# A nanobody interface with a Streptomyces NTF2 family protein

The target was a nuclear transport factor 2 family protein from Streptomyces, possibly a single domain of it. The site comprised strands bearing both hydrophobic and charged side chains, neighbouring helices, and the N-terminal loop.

Target sequence: MTRMQAGDLSGALEMVDEEAVWQEAETLPWSGQWRGPDGFARLEGAINVSAEMTVRDYAIVEAGEVVEMRLNLEFVSRKSGRRLPMEVVEHYTVREGKIHGANAFYKDTQAVNDLVKHG

Starting nanobody: EVQLVESGGGLVQPGGSLRLSCAASGFDFDDYLMSWVRQAPGKGLEWVATINGDGSNTDYVDSVQGRFTISRDNAKKSLYLQMNSLRAEDTAVYYCARLRYLAGLGLLQFDKRGQGTLVTVSS

Predicted starting complex, target first:
Amino acid sequence: MTRMQAGDLSGALEMVDEEAVWQEAETLPWSGQWRGPDGFARLEGAINVSAEMTVRDYAIVEAGEVVEMRLNLEFVSRKSGRRLPMEVVEHYTVREGKIHGANAFYKDTQAVNDLVKHG
Amino acid sequence: EVQLVESGGGLVQPGGSLRLSCAASGFDFDDYLMSWVRQAPGKGLEWVATINGDGSNTDYVDSVQGRFTISRDNAKKSLYLQMNSLRAEDTAVYYCARLRYLAGLGLLQFDKRGQGTLVTVSS
């Protein structure tokens, strides 16, 4: 079901299991695995240094413990202010109301890299 | 500075209607998904409805589906909630909220909200 988190970052992190792993797409400056609530917070920070993200639209599909978020995002370069629309799909494993894992897929990681590296 | 100012709350009888408004300033309102959330006395925050930037897609919590309508006017930088067929359980402080995506958390988060406007549904 759609999960809407009211409040600050620390409230959102309470939903992350201690052993959860977020797998980011390859080749991005923030690629790799990010573990637990602390890792998830560091991932958000790592992205935020390079770009602001806004959500243009989303959809959620649920299948048992797996939740797929389909996102139409817009990245805004902090260097240049240039905007890049980007489709991202995220697969979450959710158990007992907590996130146990996530995997992120971008339509075009090259475009994101170009935006954050060159502006 | 980001500001969200809600208005339009009040006392209304069951079955009645109210229209809430939210004036936004200090950010590019058109770019953000916006939501209404509410907090009943002694309860946590409950998501009510969300609308995307151009107004083409809306979503509602089941308990208000068919009774409430979220809308926005991007020229006026304003968000609205039309509430019809109000029930006692709709009594709450209603907040206008800006949604932000937190990539590291995979959740839409309400990163800014206003002071709220009280809706009381009472016989």

All structures and outcomes described here were predicted by a model, not measured. Numbering is sequential along each chain and follows no antibody scheme. Each round placed mutations in the binding loops (CDRs) of the running best, initially the starting nanobody.

## CDR3 and its neighbouring loops

Round 1 combined D28W and Y101W. Asp28 had grazed target Arg83, while Tyr101 lay against target Met53, Val55, Leu71 and Leu73 and hydrogen-bonded to Glu90. The pair was predicted to impair binding. No reliable pose emerged, so crowding by the larger indole remained only a possibility.

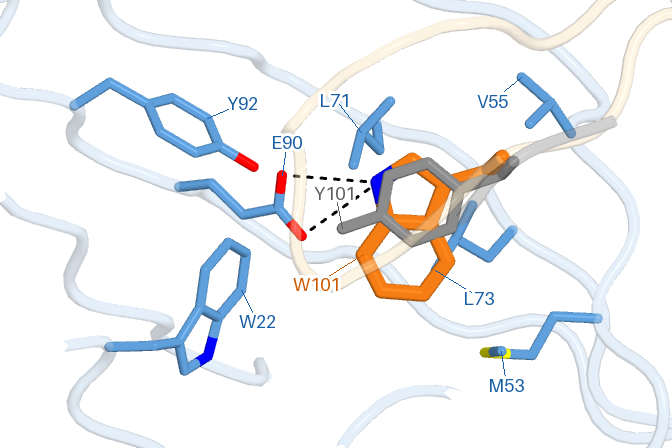
Y101W near target Val55, Leu71 and Glu90, with the old side chain gray, the new one orange and target residues blue. These views use one predicted model apiece and draw its polar contacts as dashes; the text counts only contacts that most of the models share.

In round 2, T50Y replaced a threonine that brushed target Met4 and Tyr58, and L102G a leucine resting on target Glu44. The predicted effect was negative. The model could not place the binder confidently; added bulk or a looser CDR3 might have been responsible.

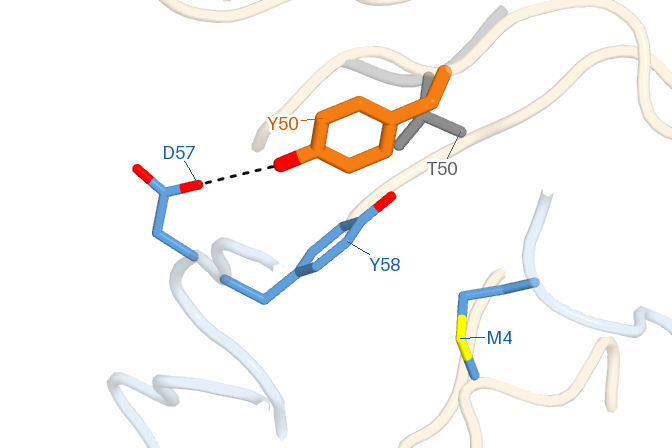
T50Y beside target Met4, Asp57 and Tyr58.

Round 3 paired A103I with Q109Y. Ala103 had touched target Met53, and Gln109 had hydrogen-bonded to the target backbone at Gly7 and Asp8. The variant was comparable by the score. Ile103 additionally reached target Ile47 and Tyr109 bonded to target Glu44, but contacts lost by binder Leu33 and Asn52 may have offset these gains.

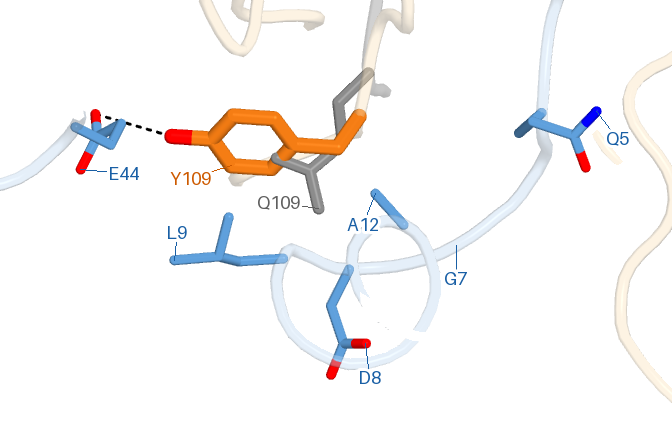
Q109Y with target Asp8, Leu9 and Glu44.

Round 4 introduced N57K, at a hydrogen bond to target Asp57, and Y101L, at the tyrosine bonded to target Glu90. Predicted binding hardly changed. Lys57 formed a salt bridge with target Asp57, perhaps compensating for Leu101, which retained only target Leu71 and Leu73.

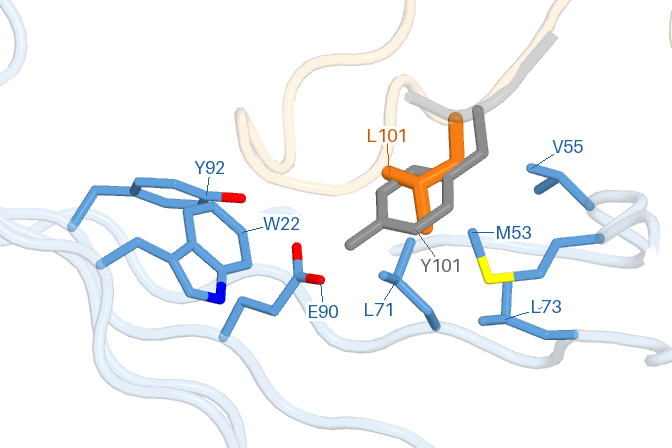
Y101L among target Leu71, Leu73 and Glu90.

In round 5, D59L altered an aspartate at the edge of target Tyr58, while Q109Y again replaced the glutamine bonded to the target's N-terminal loop. The predicted effect was neutral. Leu59 met target Met4 and Tyr58, and Tyr109 met target Asp8 and Leu9, but binder Leu105 lost some packing, suggesting an even exchange.

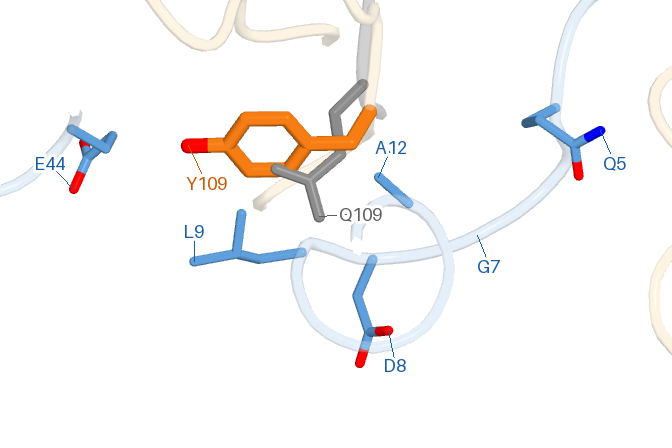
Q109Y alongside target Gly7, Asp8 and Leu9.

## The middle of CDR3

Round 6 made A103S, next to target Met53, and L108V, where leucine had spanned target Met4, Val55 and Tyr58. By the model, the variant was about as likely to bind. Ser103 preserved its contact, whereas Val108 kept only target Met4, so the leucine's further reach seemed to contribute little.

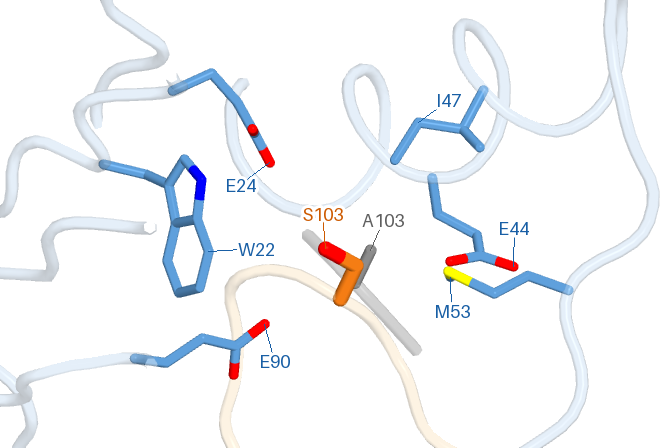
A103S near target Ile47, Met53 and Glu90.

Round 7 brought L102F and G104Y. Leu102 had leaned on target Glu44, and Gly104 had skimmed target Trp22, Phe40, Leu43 and Glu44. Predicted stability stayed much the same. Both rings reached target Leu9, and Tyr104 also lay along the helix carrying target Phe40. Binder Arg100 lost its salt bridge to target Glu44, possibly cancelling the benefit.

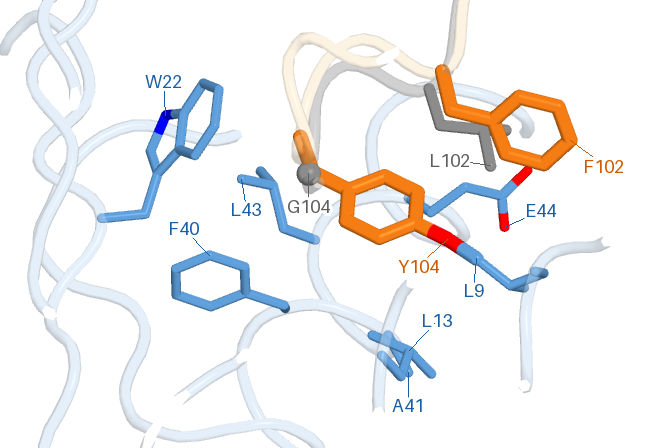
G104Y and L102F with target Leu9, Phe40 and Glu44.

In round 8, D59S changed the aspartate near target Tyr58, and L105V shortened a leucine contacting target Leu9, Ala12, Leu13 and Phe40. The design was neither superior nor inferior by the score. Ser59 had no lasting partner, and Val105 held only target Ala12 and Leu13. New packing by binder Leu99, Leu102 and Leu107 may have compensated.

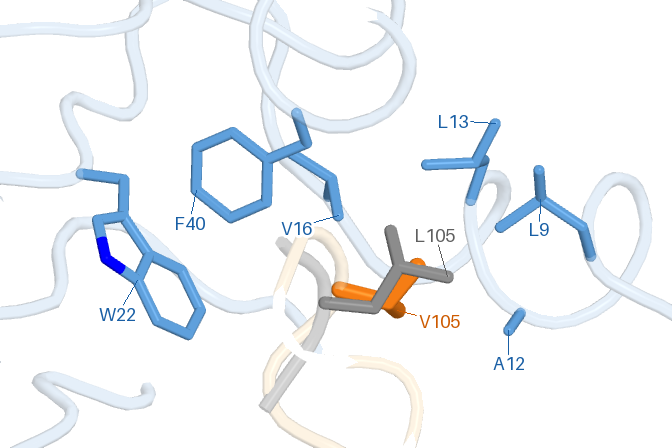
L105V facing target Leu9, Ala12, Leu13 and Phe40.

Round 9 applied G104F and G106Y to two glycines, the first loosely engaged and the second bonded through its backbone to target Tyr92. There was little predicted effect. Phe104 settled among target Leu9, Leu13, Trp22 and Phe40, while Tyr106 kept the bond and reached target Val67, Met69 and Ile99. The site apparently had room for rings, although the binder's Arg100 salt bridge was again lost.

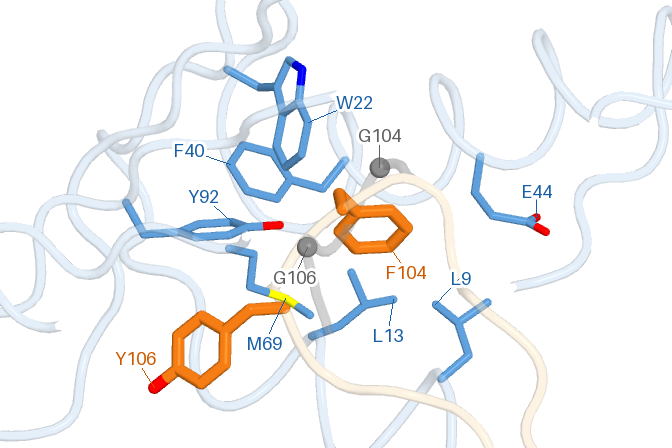
G104F and G106Y amid target Trp22, Phe40, Met69 and Tyr92.

## The target's strands and N-terminal loop

Round 10 joined N52K to Q109I, replacing side chains that had hydrogen-bonded to target Asp57 and the target's N-terminal loop, respectively. Binding was predicted to be similar. Lys52 made only glancing contact and Ile109 rested on target Asp8, suggesting that the original bonds were dispensable.

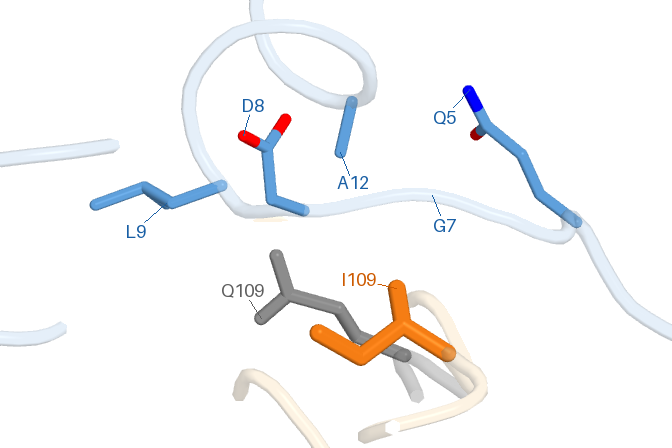
Q109I next to target Gly7 and Asp8.

In round 11, Y101L and Q109K replaced the residues bonded to target Glu90 and to the backbone of target Gly7 and Asp8. The result was roughly level with the running best. Leu101 contacted target Leu71 and Leu73, and Lys109 lay against target Asp8 and Leu9 without a salt bridge. Small gains elsewhere in CDR3 may have balanced the losses.

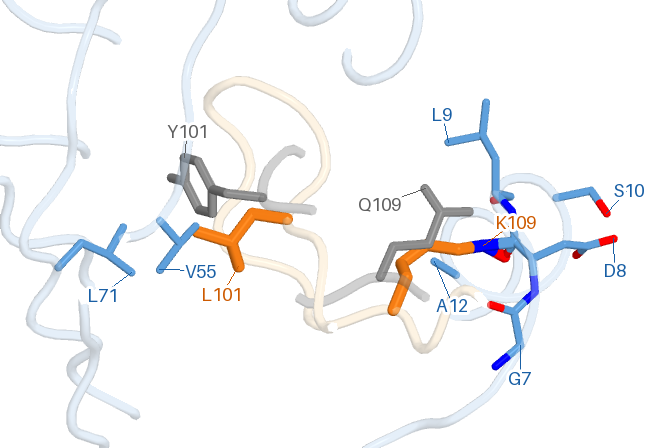
Y101L and Q109K with target Asp8, Leu9 and Leu71.

Round 12 tested L33G and L108I. Leu33 had covered target Val55, Arg56 and Tyr58, overlapping the patch under binder Leu108. The mutations were predicted to destabilize the complex, and no dependable pose was obtained. Because valine had been tolerated at 108, removal of the Leu33 side chain was the likelier cause, though it was not isolated.

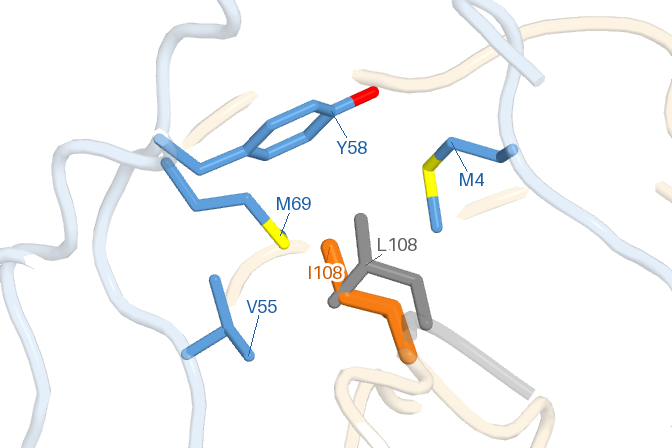
L108I near target Met4, Val55 and Tyr58.

Round 13 used Y101H and G106L, at residues hydrogen-bonded to target Glu90 and Tyr92, respectively. The predicted effect was negligible. Both bonds survived, and Leu106 added packing against target Met69 and Tyr92, plausibly making up for the histidine's smaller footprint.

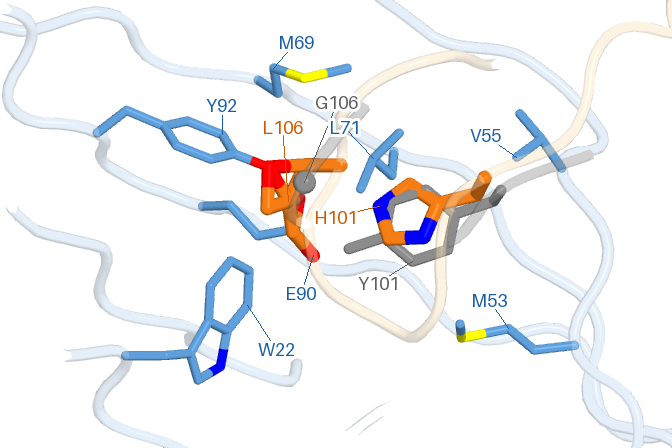
Y101H and G106L beside target Met69, Glu90 and Tyr92.

## Around the target's Arg56 strand and adjoining surfaces

In round 14, D31Q replaced an aspartate salt-bridged to target Arg83, and L102W enlarged the leucine on target Glu44. Modelled binding was essentially unchanged, leaving the starting nanobody as the running best. Gln31 hydrogen-bonded to target Arg56 and Trp102 added target Leu9, perhaps repaying the lost charge pair.

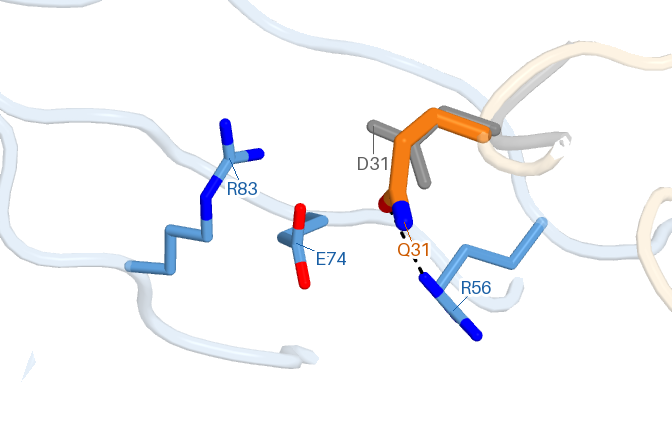
D31Q with target Arg56, Glu74 and Arg83.

Round 15 combined G53V and L108F. Gly53 had scarcely reached target Arg56, while Leu108 sat on target Met4, Val55 and Tyr58. The pair was predicted to improve binding greatly and entered the running best. Val53 packed against target Arg56 and formed a backbone-to-backbone hydrogen bond with it. Phe108 retained the leucine's partners, and its backbone paired with that of target Arg3 and Gln5. Binder Asp31 also gained a salt bridge to target Arg56. The fuller side chains may have seated both loops where their main chains could bond, but the credit could not be divided.

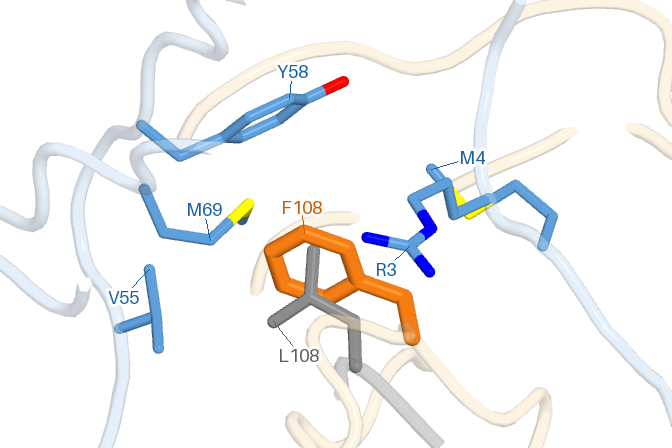
L108F among target Arg3, Met4, Val55 and Tyr58.

Round 16 made D54S, at a residue without a steady partner, and F108L, reverting the phenylalanine on target Met4, Val55 and Tyr58. This design was inferior by the score. Ser54 remained unengaged, while Leu108 touched only target Met4 and lacked the backbone pairing. That pointed to the ring as a support for the loop, although an effect of removing the charge at 54 was not excluded.

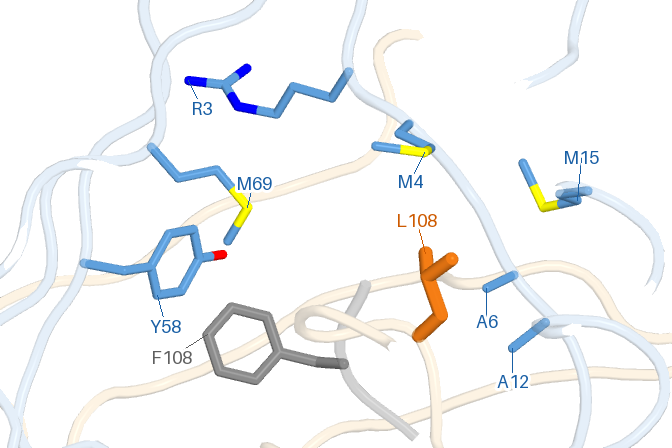
F108L near target Arg3, Met4 and Tyr58.

In round 17, L33F enlarged the leucine over target Val55, Arg56 and Tyr58, and V53A trimmed the valine on target Arg56. The variant was less likely to bind, by the model. Phe33 kept the same partners, but Ala53 disengaged, and binder Asn52 and Asn57 lost their hydrogen bonds to target Asp57. CDR2 had probably loosened, through either loss of the valine or pressure from the new ring.

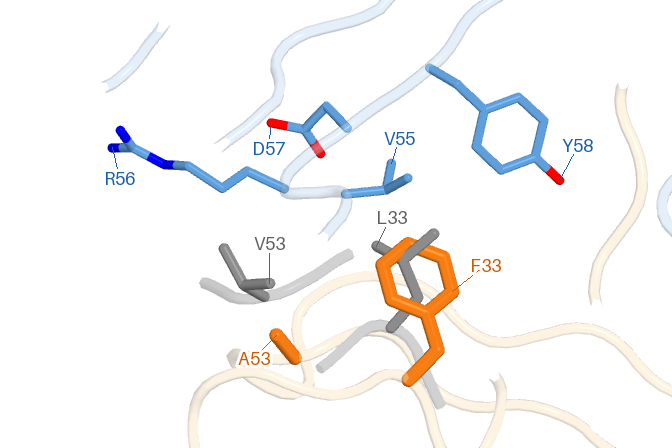
L33F and V53A along target Val55, Arg56, Asp57 and Tyr58.

Round 18 introduced L102I and A103M. In the running best, Leu102 only brushed target Leu9 and Ala12, and Ala103 sat loosely near target Trp22, Met53, Glu90 and Tyr92. The predicted effect was positive, and both mutations were kept. Ile102 packed against target Leu9 and Met103 against target Met53 and Glu90, while the backbones of binder Gly104 and Leu105 bonded to target Trp22 and Arg3, respectively. The branched isoleucine and flexible methionine may together have taken up slack around CDR3.

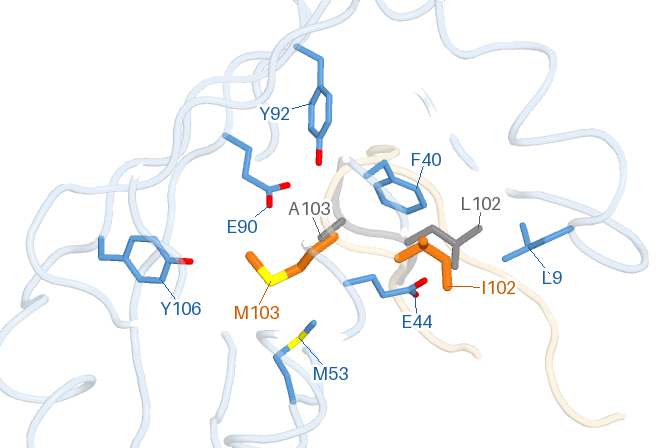
A103M and L102I with target Leu9, Met53 and Glu90.

## The assembled interface

The best design overall carried G53V, L102I, A103M and L108F. It was far superior to the start by the score, and its interface was confidently predicted.

Final sequence: EVQLVESGGGLVQPGGSLRLSCAASGFDFDDYLMSWVRQAPGKGLEWVATINVDGSNTDYVDSVQGRFTISRDNAKKSLYLQMNSLRAEDTAVYYCARLRYIMGLGLFQFDKRGQGTLVTVSS

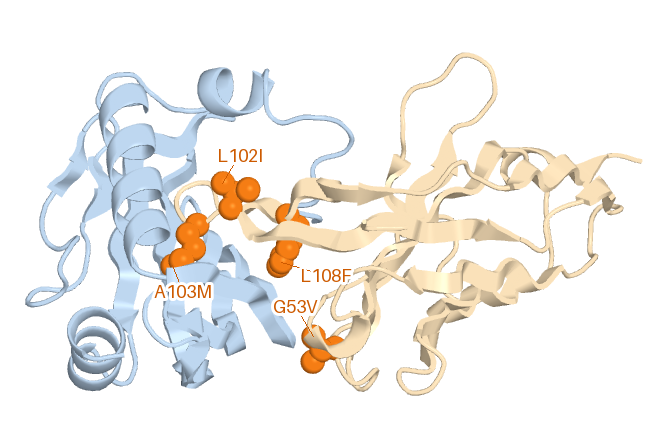
The final complex, with the target pale blue, the binder pale orange and side chains differing from the start as orange spheres.

The predictions favored hydrophobic packing accompanied by backbone hydrogen bonds. On the binder, this meant phenylalanine at 108 over target Met4, Val55 and Tyr58, valine at 53 against target Arg56, and isoleucine at 102 with methionine at 103 toward target Leu9 and Met53. These arrived in pairs, so their individual contributions remained uncertain. Around them, binder Leu33 covered the target's Arg56 strand, binder Phe110 followed its N-terminal loop, and binder Tyr101 bonded to target Glu90, although leucine and histidine were tolerated there. Binder Asp31, Asn52, Asn57 and Arg100 supplied polar partners for the target's charges.

The predictions argued against shrinking binder positions 53 and 108 from valine and phenylalanine, and against the combinations containing glycine at 33 or 102, tyrosine at 50, or tryptophan at 28 and 101. Designs with larger residues at 104 and 106, or with substitutions at 109, brought no net gain, so extra side-chain contact alone was not enough to improve predicted binding.